# Mutating a minibinder against a DUF3888 protein

The target is a DUF3888 domain-containing protein from a hydrothermal vent metagenome. Its binding site combines strands bearing aromatic side chains with loops rich in charged residues.

Target sequence: MMKLLFIFFISTYLSVASAEQVVPSHVPVAVSDVKTYRIGKYIVKIIEYNTRAEDQLVMELFVPPEYKFIQRRVINKINVNIYGKDQVQDFRDTAGVFFKNIKVEEEIIKFQVEFYVRRGSGYYISECVVDVNSGSLPEPVCRHIPEDE

The binder has 84 residues and meets this site with helices 1 and 3.

Starting sequence: SNVNFKDPNEFVNAVIDLIDAFYDGEMSNEEILEIAGEYLEFLKRQIKKLKKEKSSKKRRRDLLEYEFIYKLTKQLANQVLKAM

Folding the sequences together gives this model.
Amino acid sequence: MMKLLFIFFISTYLSVASAEQVVPSHVPVAVSDVKTYRIGKYIVKIIEYNTRAEDQLVMELFVPPEYKFIQRRVINKINVNIYGKDQVQDFRDTAGVFFKNIKVEEEIIKFQVEFYVRRGSGYYISECVVDVNSGSLPEPVCRHIPEDE
Amino acid sequence: SNVNFKDPNEFVNAVIDLIDAFYDGEMSNEEILEIAGEYLEFLKRQIKKLKKEKSSKKRRRDLLEYEFIYKLTKQLANQVLKAM
Repeated sequence: MMKLLFIFFISTYLSVASAEQVVPSHVPVAVSDVKTYRIGKYIVKIIEYNTRAEDQLVMELFVPPEYKFIQRRVINKINVNIYGKDQVQDFRDTAGVFFKNIKVEEEIIKFQVEFYVRRGSGYYISECVVDVNSGSLPEPVCRHIPEDE
Repeated sequence: SNVNFKDPNEFVNAVIDLIDAFYDGEMSNEEILEIAGEYLEFLKRQIKKLKKEKSSKKRRRDLLEYEFIYKLTKQLANQVLKAM
């Protein structure tokens, strides 16, 4: 009886000690890059993920000096016009996605999305903008970039 | 033994199958890494070959697609290494 209670207390103590020393990561393992931008009076974090693990780009909006969180936008699909046909391209329906040339010009976040449509016409690249001027993270406005350009 | 794909679309489908095998657990990590390595060596050679060719619309398109497939395959290899 007493030996079993002692073993139980040691096991419970070890579990509590492990929980106190184990701090959950704030950055998921699937994240490949995090960059922070100052945009006017705002701070925006842009979080890139490894494709196929998480097919998304995440933006988080903050207001200094307290860095109050305002909004999180998950970009996992875009509107695209391909050969005259408007459609919503969900990134999970691709062979993969990459985000490139992420930059801030004034209060506009610009980036390109390249993706490969599985069982279709292949490689595409879109240019997207997010205008932060209104103090929010709106849905990105995207246009197809023709291959020969 | 060498990788023999006729175009980038056939290649991307082979890489998707390898990615699916990784997530489904249907192939060992060692085997996936070996195949991904063979794909990366082939892609490096194709990209080098294309960079030496005369500029054309087709060359530019093929280069963009092979570079995309290279990034995809490299990312898979890195994910497999992390799982080992």

Every structure and every effect on binding described here is computed, not measured. Each variant is made from the template, the best design so far, and compared with it.

## Ile16 to Thr

What does a smaller, polar residue do here in helix 1? Predicted affinity rises, and this variant becomes the template. Ile16 lies against target Ala95 and Arg118, whereas threonine touches Ala95 and Arg52. Binder Val12 also reaches target Ala95, and binder Tyr23 reaches target Ala53, suggesting that less bulk lets the helix settle closer.

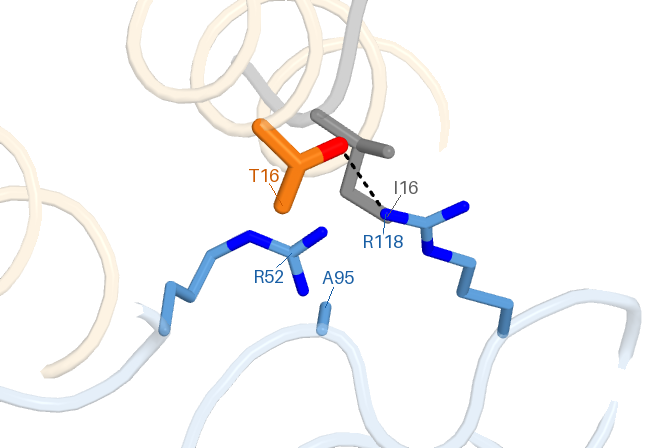
Ile16 to Thr, with the old side chain gray, the new one orange, and target Arg52, Ala95 and Arg118 blue. Throughout, dashed lines are the polar contacts of just the one model drawn; the text follows the consensus of the predictions, so the two can differ.

## Thr16 to Trp, Glu65 to Leu, Phe68 to Ile

How do these mutations across both helices fare? Predicted affinity is far lower, and the binder cannot be reliably placed. In the template, Glu65 hydrogen-bonds to target Tyr116, and Phe68 nestles among target Gly96, Phe98, Glu114, Phe115, Tyr116 and Tyr123. Losing that bond, losing the ring or crowding position 16 could each contribute.

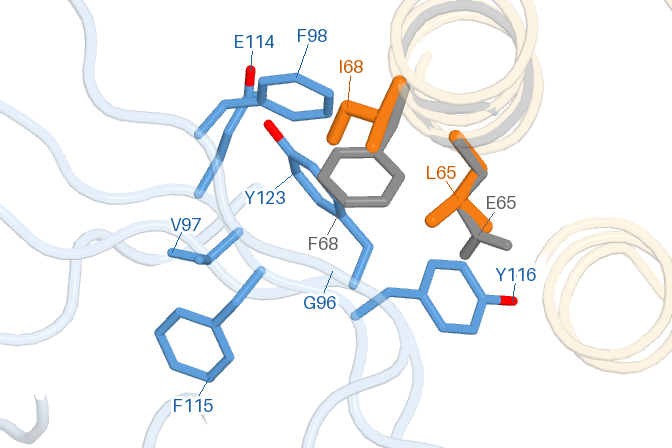
Phe68 to Ile and Glu65 to Leu, overlaid on the template's pose beside target Phe98, Tyr116 and Tyr123.

## Gln75 to Lys

What follows from this added charge on helix 3? Predicted affinity is about the same, so the template stays. Lysine keeps glutamine's contact with target Asn50, bonds to its backbone and forms a salt bridge with target Asp55. Other contacts come and go, with losses on helix 1 possibly offsetting the gains.

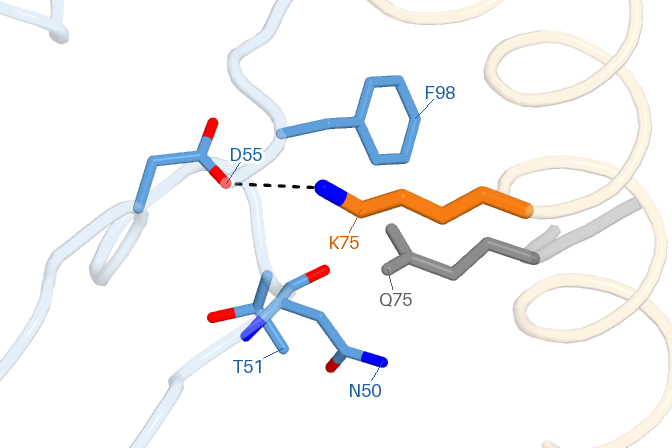
Gln75 to Lys near target Asn50, Thr51 and Asp55.

## Gln79 to Glu

Does an acid further along helix 3 matter? Predicted affinity hardly moves, and the mutation is not kept. The side chain leaves target Asn50 to hydrogen-bond with Thr51. Helix 1 gains salt bridges to target Arg118 and Arg119 but loses contacts with Arg52 and Ala95, apparently an even trade.

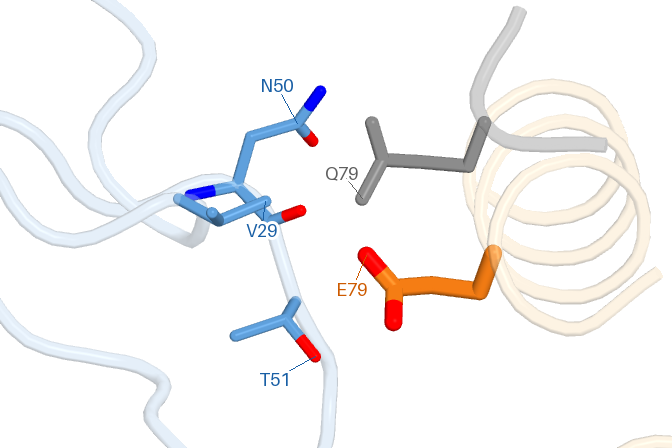
Gln79 to Glu beside target Val29, Asn50 and Thr51.

## Val12 to Phe

What happens with a ring at this helix 1 position? The variant is predicted to bind far more weakly, with no dependable docking. Valine fits against target Ala95 and Tyr116, in a space probably too tight for phenylalanine.

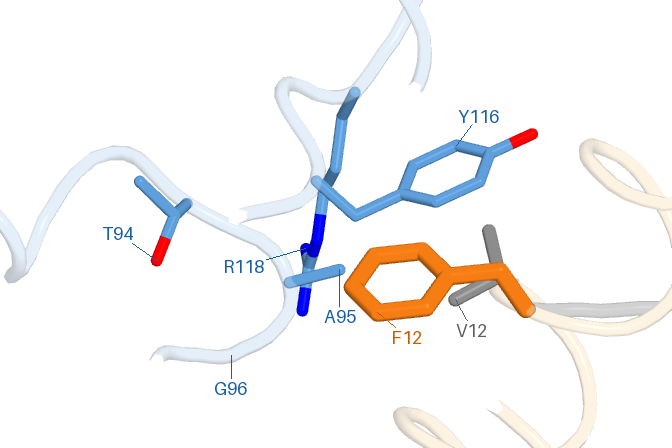
Val12 to Phe, overlaid on the template's pose near target Ala95 and Tyr116.

## Lys71 to Met

How does methionine compare with lysine on helix 3? Predicted affinity falls sharply, and the binder's placement becomes uncertain. Lys71 rests on target Phe98 and pairs with target Glu114. Methionine offers a similar nonpolar stretch without the charge, which suggests that the salt bridge matters.

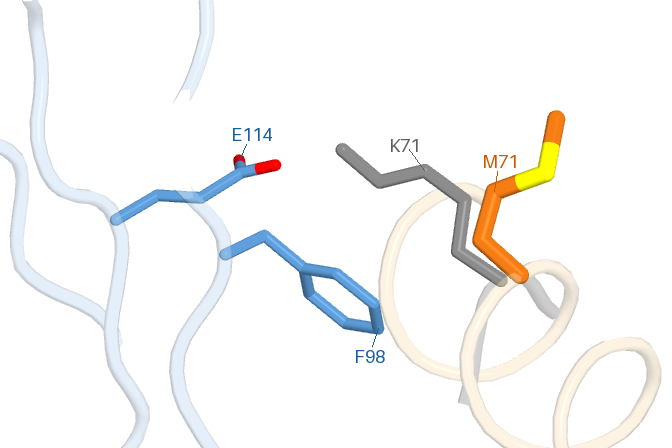
Lys71 to Met, overlaid on the template's pose with target Phe98 and Glu114.

## Asn13 to Asp, Leu64 to Lys, Gln75 to His

What do these polar replacements do together? Predicted affinity is essentially unchanged, and the template stands. On helix 1, Asp13 turns a glancing contact with target Arg118 into a salt bridge. On helix 3, Lys64 leans on target Tyr123 as leucine does, while His75 adds target Thr51 and Phe98 to the Asn50 contact. Binder Phe68 loses target Gly96, perhaps cancelling these gains.

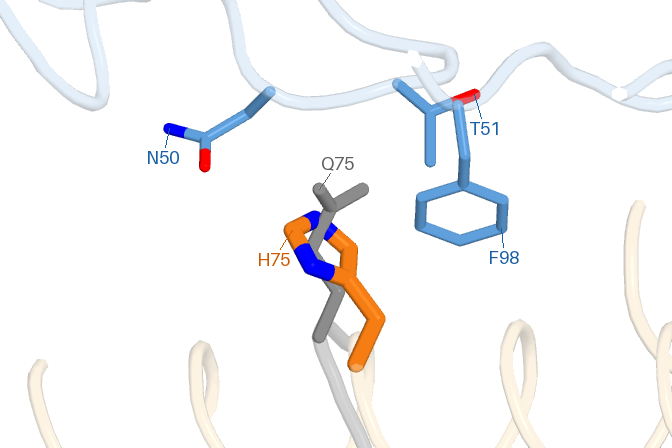
Gln75 to His among target Asn50, Thr51 and Phe98.

## Leu72 to Glu

What is the effect of an acid here on helix 3? The variant is a much poorer predicted binder, lacking a trustworthy bound structure. Leucine covers target Phe98, and burying a carboxylate against that ring is probably costly.

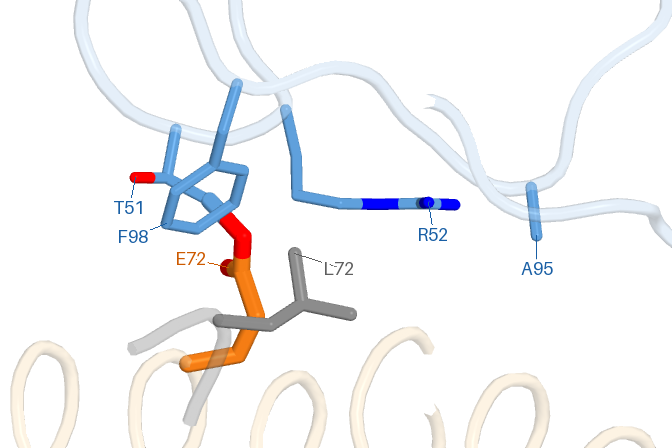
Leu72 to Glu near target Arg52, Ala95 and Phe98.

## Phe68 to Leu

How does leucine serve in place of this helix 3 ring? Predicted affinity drops steeply, and no clear binding mode emerges. Leucine is hydrophobic too, but presumably cannot match the broad, flat face that phenylalanine offers target Phe98, Tyr116 and Tyr123.

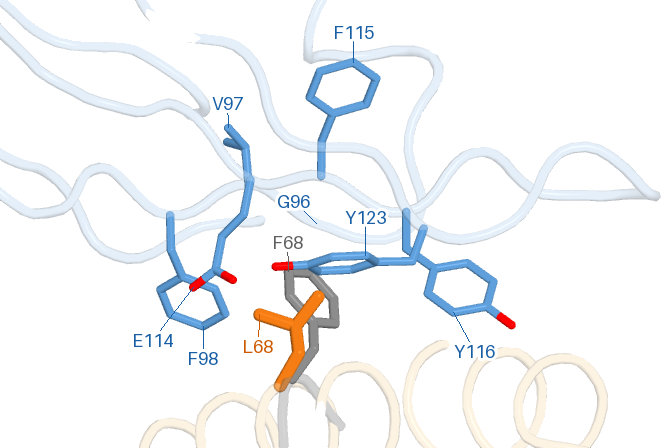
Phe68 to Leu, overlaid on the template's pose among target Phe98, Tyr116 and Tyr123.

## Val12 to Ala, Arg61 to Leu, Gln79 to Asp

What comes of shortening these side chains? The variant is predicted to bind worse. Ala12 keeps target Tyr116 but loses Ala95. On helix 3, Leu61 still touches target Glu147 but gives up arginine's salt bridge to it, along with packing and a backbone hydrogen bond at target Tyr123. Asp79 trades target Asn50 for bonds to Thr51 and the Arg52 backbone. The losses seem to dominate, though no single mutation can be blamed.

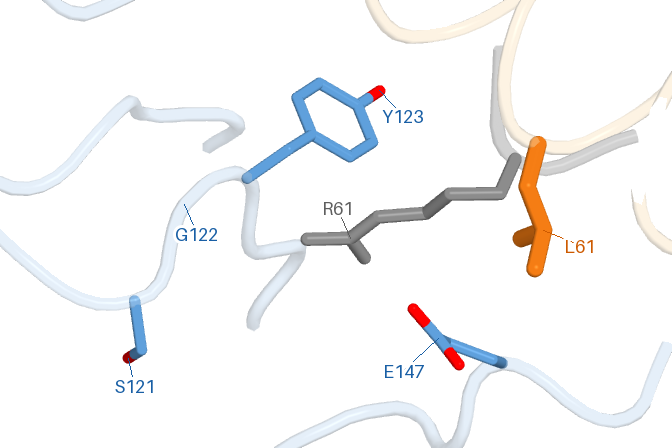
Arg61 to Leu beside target Tyr123 and Glu147.

## Phe68 to Met

What about a flexible side chain at position 68? Predicted affinity is far lower, with no reliable placement. As with leucine, the likely cause is the missing ring amid the target's aromatic residues.

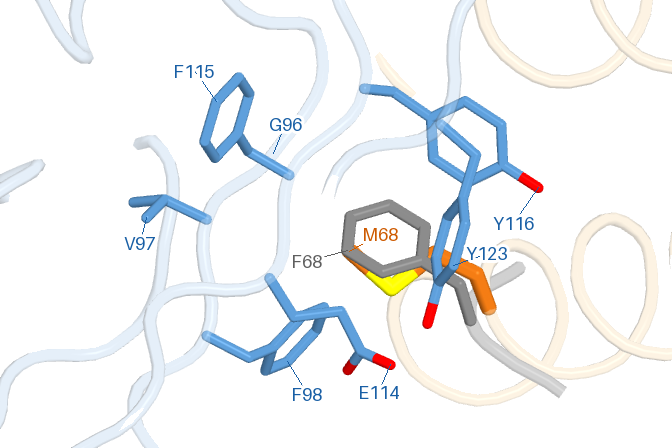
Phe68 to Met among target Phe98, Tyr116 and Tyr123.

## Tyr23 to Gln, Lys71 to Ile, Leu72 to Arg

How does the binder respond to this combination? It is predicted to bind far worse, and its position is unresolved. In the template, Tyr23 on helix 1 touches target Ala53, while Lys71 and Leu72 meet target Phe98. Removing charge at 71 and adding it at 72 echo earlier damaging mutations, but the effects cannot be separated here.

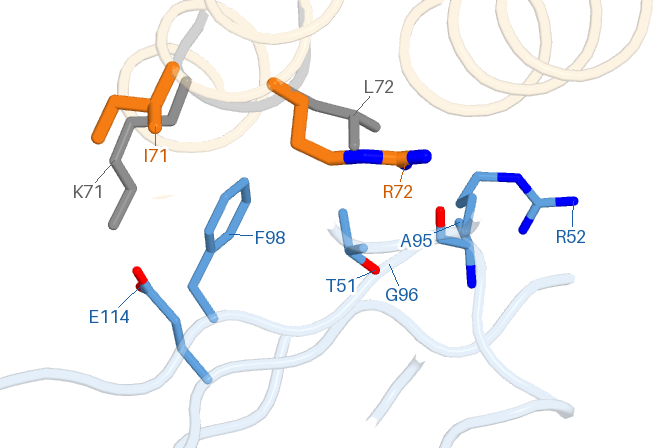
Leu72 to Arg and Lys71 to Ile, overlaid on the template's pose near target Phe98 and Glu114.

## Leu72 to Tyr

What does an aromatic residue do at position 72? Predicted affinity falls. Tyrosine keeps leucine's contact with target Phe98 and also reaches Thr51, Arg52, Ala95 and Gly96. These added contacts do not explain the decline, though crowding or a buried hydroxyl might.

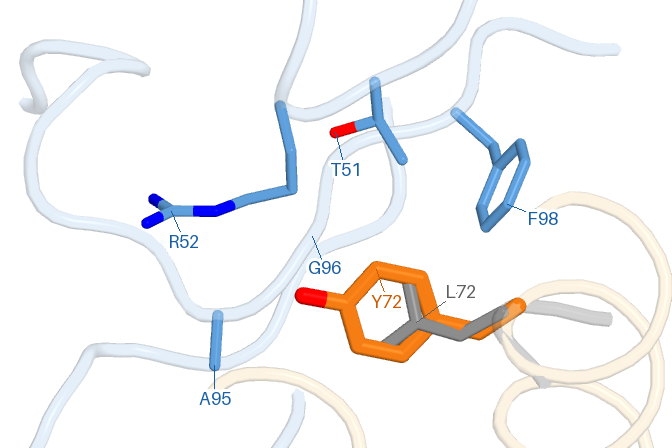
Leu72 to Tyr with target Thr51, Arg52, Ala95, Gly96 and Phe98.

## Pro8 to Gly, Asp20 to Lys, Arg61 to Phe

Where do these mutations leave the design? Predicted affinity is much lower, and the modelled complex is unreliable. On helix 1, Pro8 only grazes target Tyr116, but Asp20 pairs with target Arg52, which lysine would probably repel. Phe61 also cannot form a salt bridge with target Glu147, so several causes are plausible.

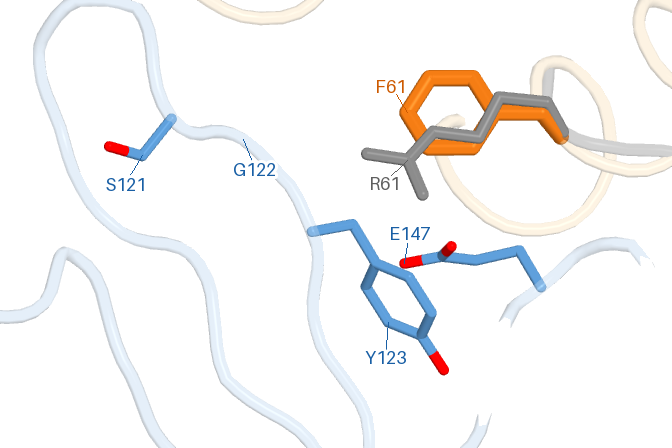
Arg61 to Phe, overlaid on the template's pose beside target Tyr123 and Glu147.

## Asn9 to Glu, Ile19 to Met, Leu64 to Phe

How do longer side chains fare at these positions? The result is a poorer predicted binder. On helix 1, Glu9 replaces a backbone hydrogen bond to target Tyr116 with packing there and bonds to the backbone of target Arg119 and Gly120. Met19 keeps target Arg52, while Phe64 keeps target Tyr123 and adds Glu147. Binder Arg61 and Glu65 lose their hydrogen bonds to the target's tyrosines, which may outweigh the gains.

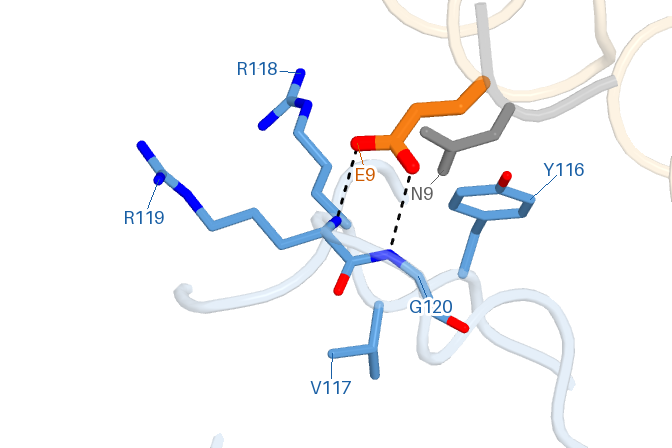
Asn9 to Glu near target Tyr116, Arg118, Arg119 and Gly120.

## Asn13 to Glu, Arg61 to Met, Glu65 to Phe

What if helix 1 gains an acid while helix 3 becomes more hydrophobic? Predicted affinity falls a long way, leaving no convincing bound arrangement. Asn13 scarcely meets target Arg118, so the likelier cause is losing the polar links from Arg61 and Glu65 to target Glu147, Tyr123 and Tyr116.

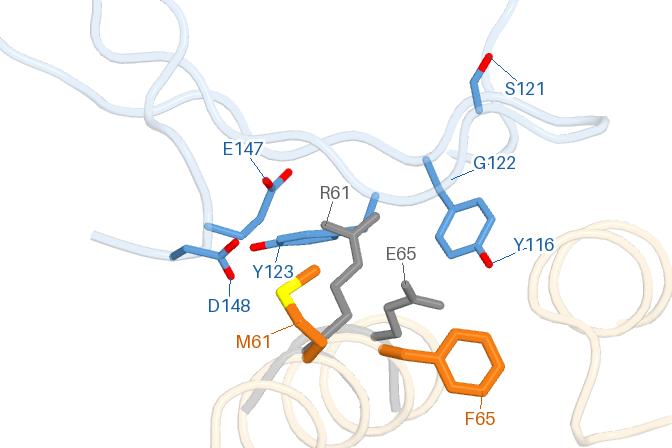
Arg61 to Met and Glu65 to Phe, overlaid on the template's pose near target Tyr116, Tyr123 and Glu147.

## Leu64 to Met, Phe68 to Leu, Lys71 to Phe

What does rearranging this face of helix 3 do? The variant is predicted to bind much more weakly and cannot be docked with confidence. Besides altering a contact with target Tyr123, it removes the Phe68 ring and the charge that pairs with target Glu114, each a costly loss in single mutations.

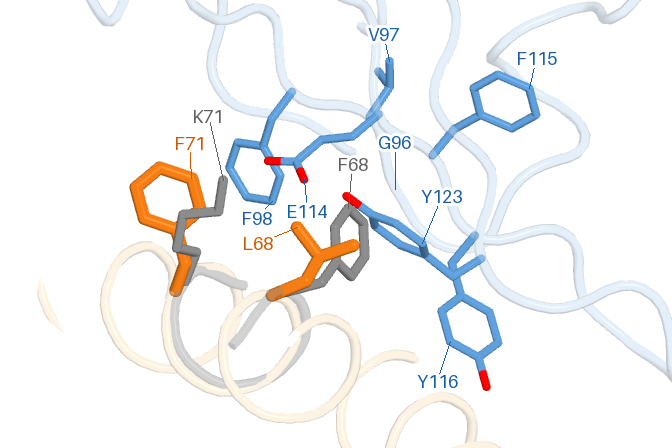
Phe68 to Leu and Lys71 to Phe, overlaid on the template's pose with target Phe98, Glu114 and Tyr123.

## Asn13 to Asp, Thr16 to Ala, Glu65 to Gln

How does this set compare with the template? Predicted affinity is far higher, and all three mutations are kept. Asp13 bonds to the backbone of target Arg119, where asparagine only brushes Arg118. Ala16 keeps target Ala95 and releases Arg52. Gln65 preserves the hydrogen bond to target Tyr116 and the packing against Tyr116 and Tyr123. Binder Asp17 gains a salt bridge with target Arg118, while binder Arg61 loses its bond to the target's Tyr123 backbone.

A neutral amide may be easier to bury than an acid, and alanine may fit more closely. None of the mutations is tested alone, however, and Asp13 also appears in a variant with unchanged predicted affinity.

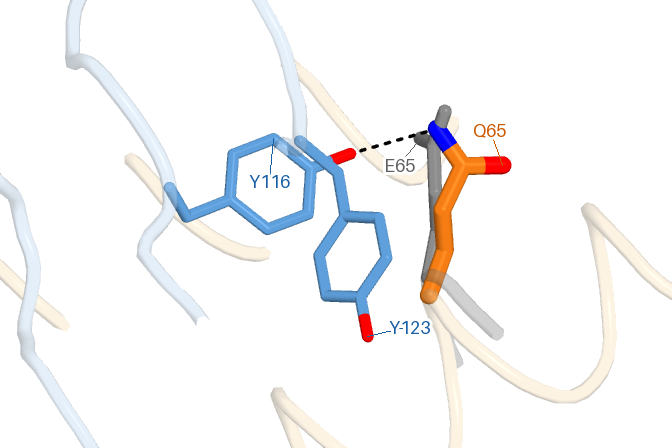
Glu65 to Gln beside target Tyr116 and Tyr123.

## The final design and what the target favors

The best design overall carries Asn13 to Asp, Ile16 to Ala and Glu65 to Gln, and is predicted to bind far more tightly than the start, with a confidently modelled interface.

Final sequence: SNVNFKDPNEFVDAVADLIDAFYDGEMSNEEILEIAGEYLEFLKRQIKKLKKEKSSKKRRRDLLQYEFIYKLTKQLANQVLKAM

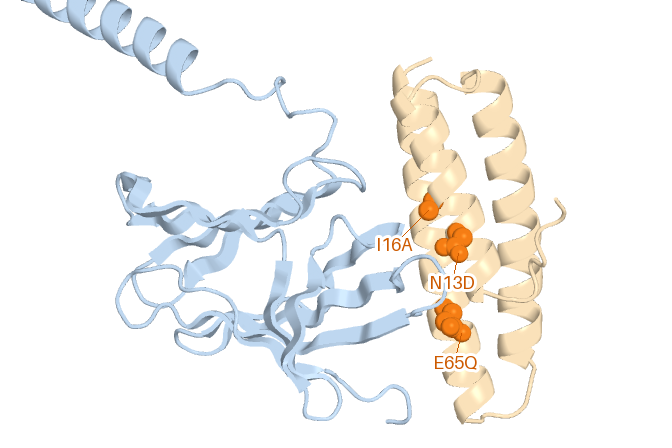
The final complex, with the target pale blue, the binder pale orange and side chains that differ from the start as orange spheres.

On binder helix 3, the predictions favor phenylalanine at 68 amid the target's aromatic residues, leucine at 72 against target Phe98, and lysine at 71 paired with target Glu114. Combined mutations also point, less firmly, to arginine at 61 for target Glu147 and a hydrogen-bonding residue such as glutamine at 65 for target Tyr116.

On helix 1, they favor compact residues near target Ala95, with valine at 12 and alanine at 16. Acids at 13, 17 and 20 meet the target's arginine-bearing loops in the best design.

Binder positions 75 and 79 tolerate the single polar mutations tried, without predicted gain. The predictions argue against removing the ring at 68 or the charge at 71, adding bulk at 12, and placing an acid or a tyrosine at 72. Extra contacts alone do not ensure higher predicted affinity.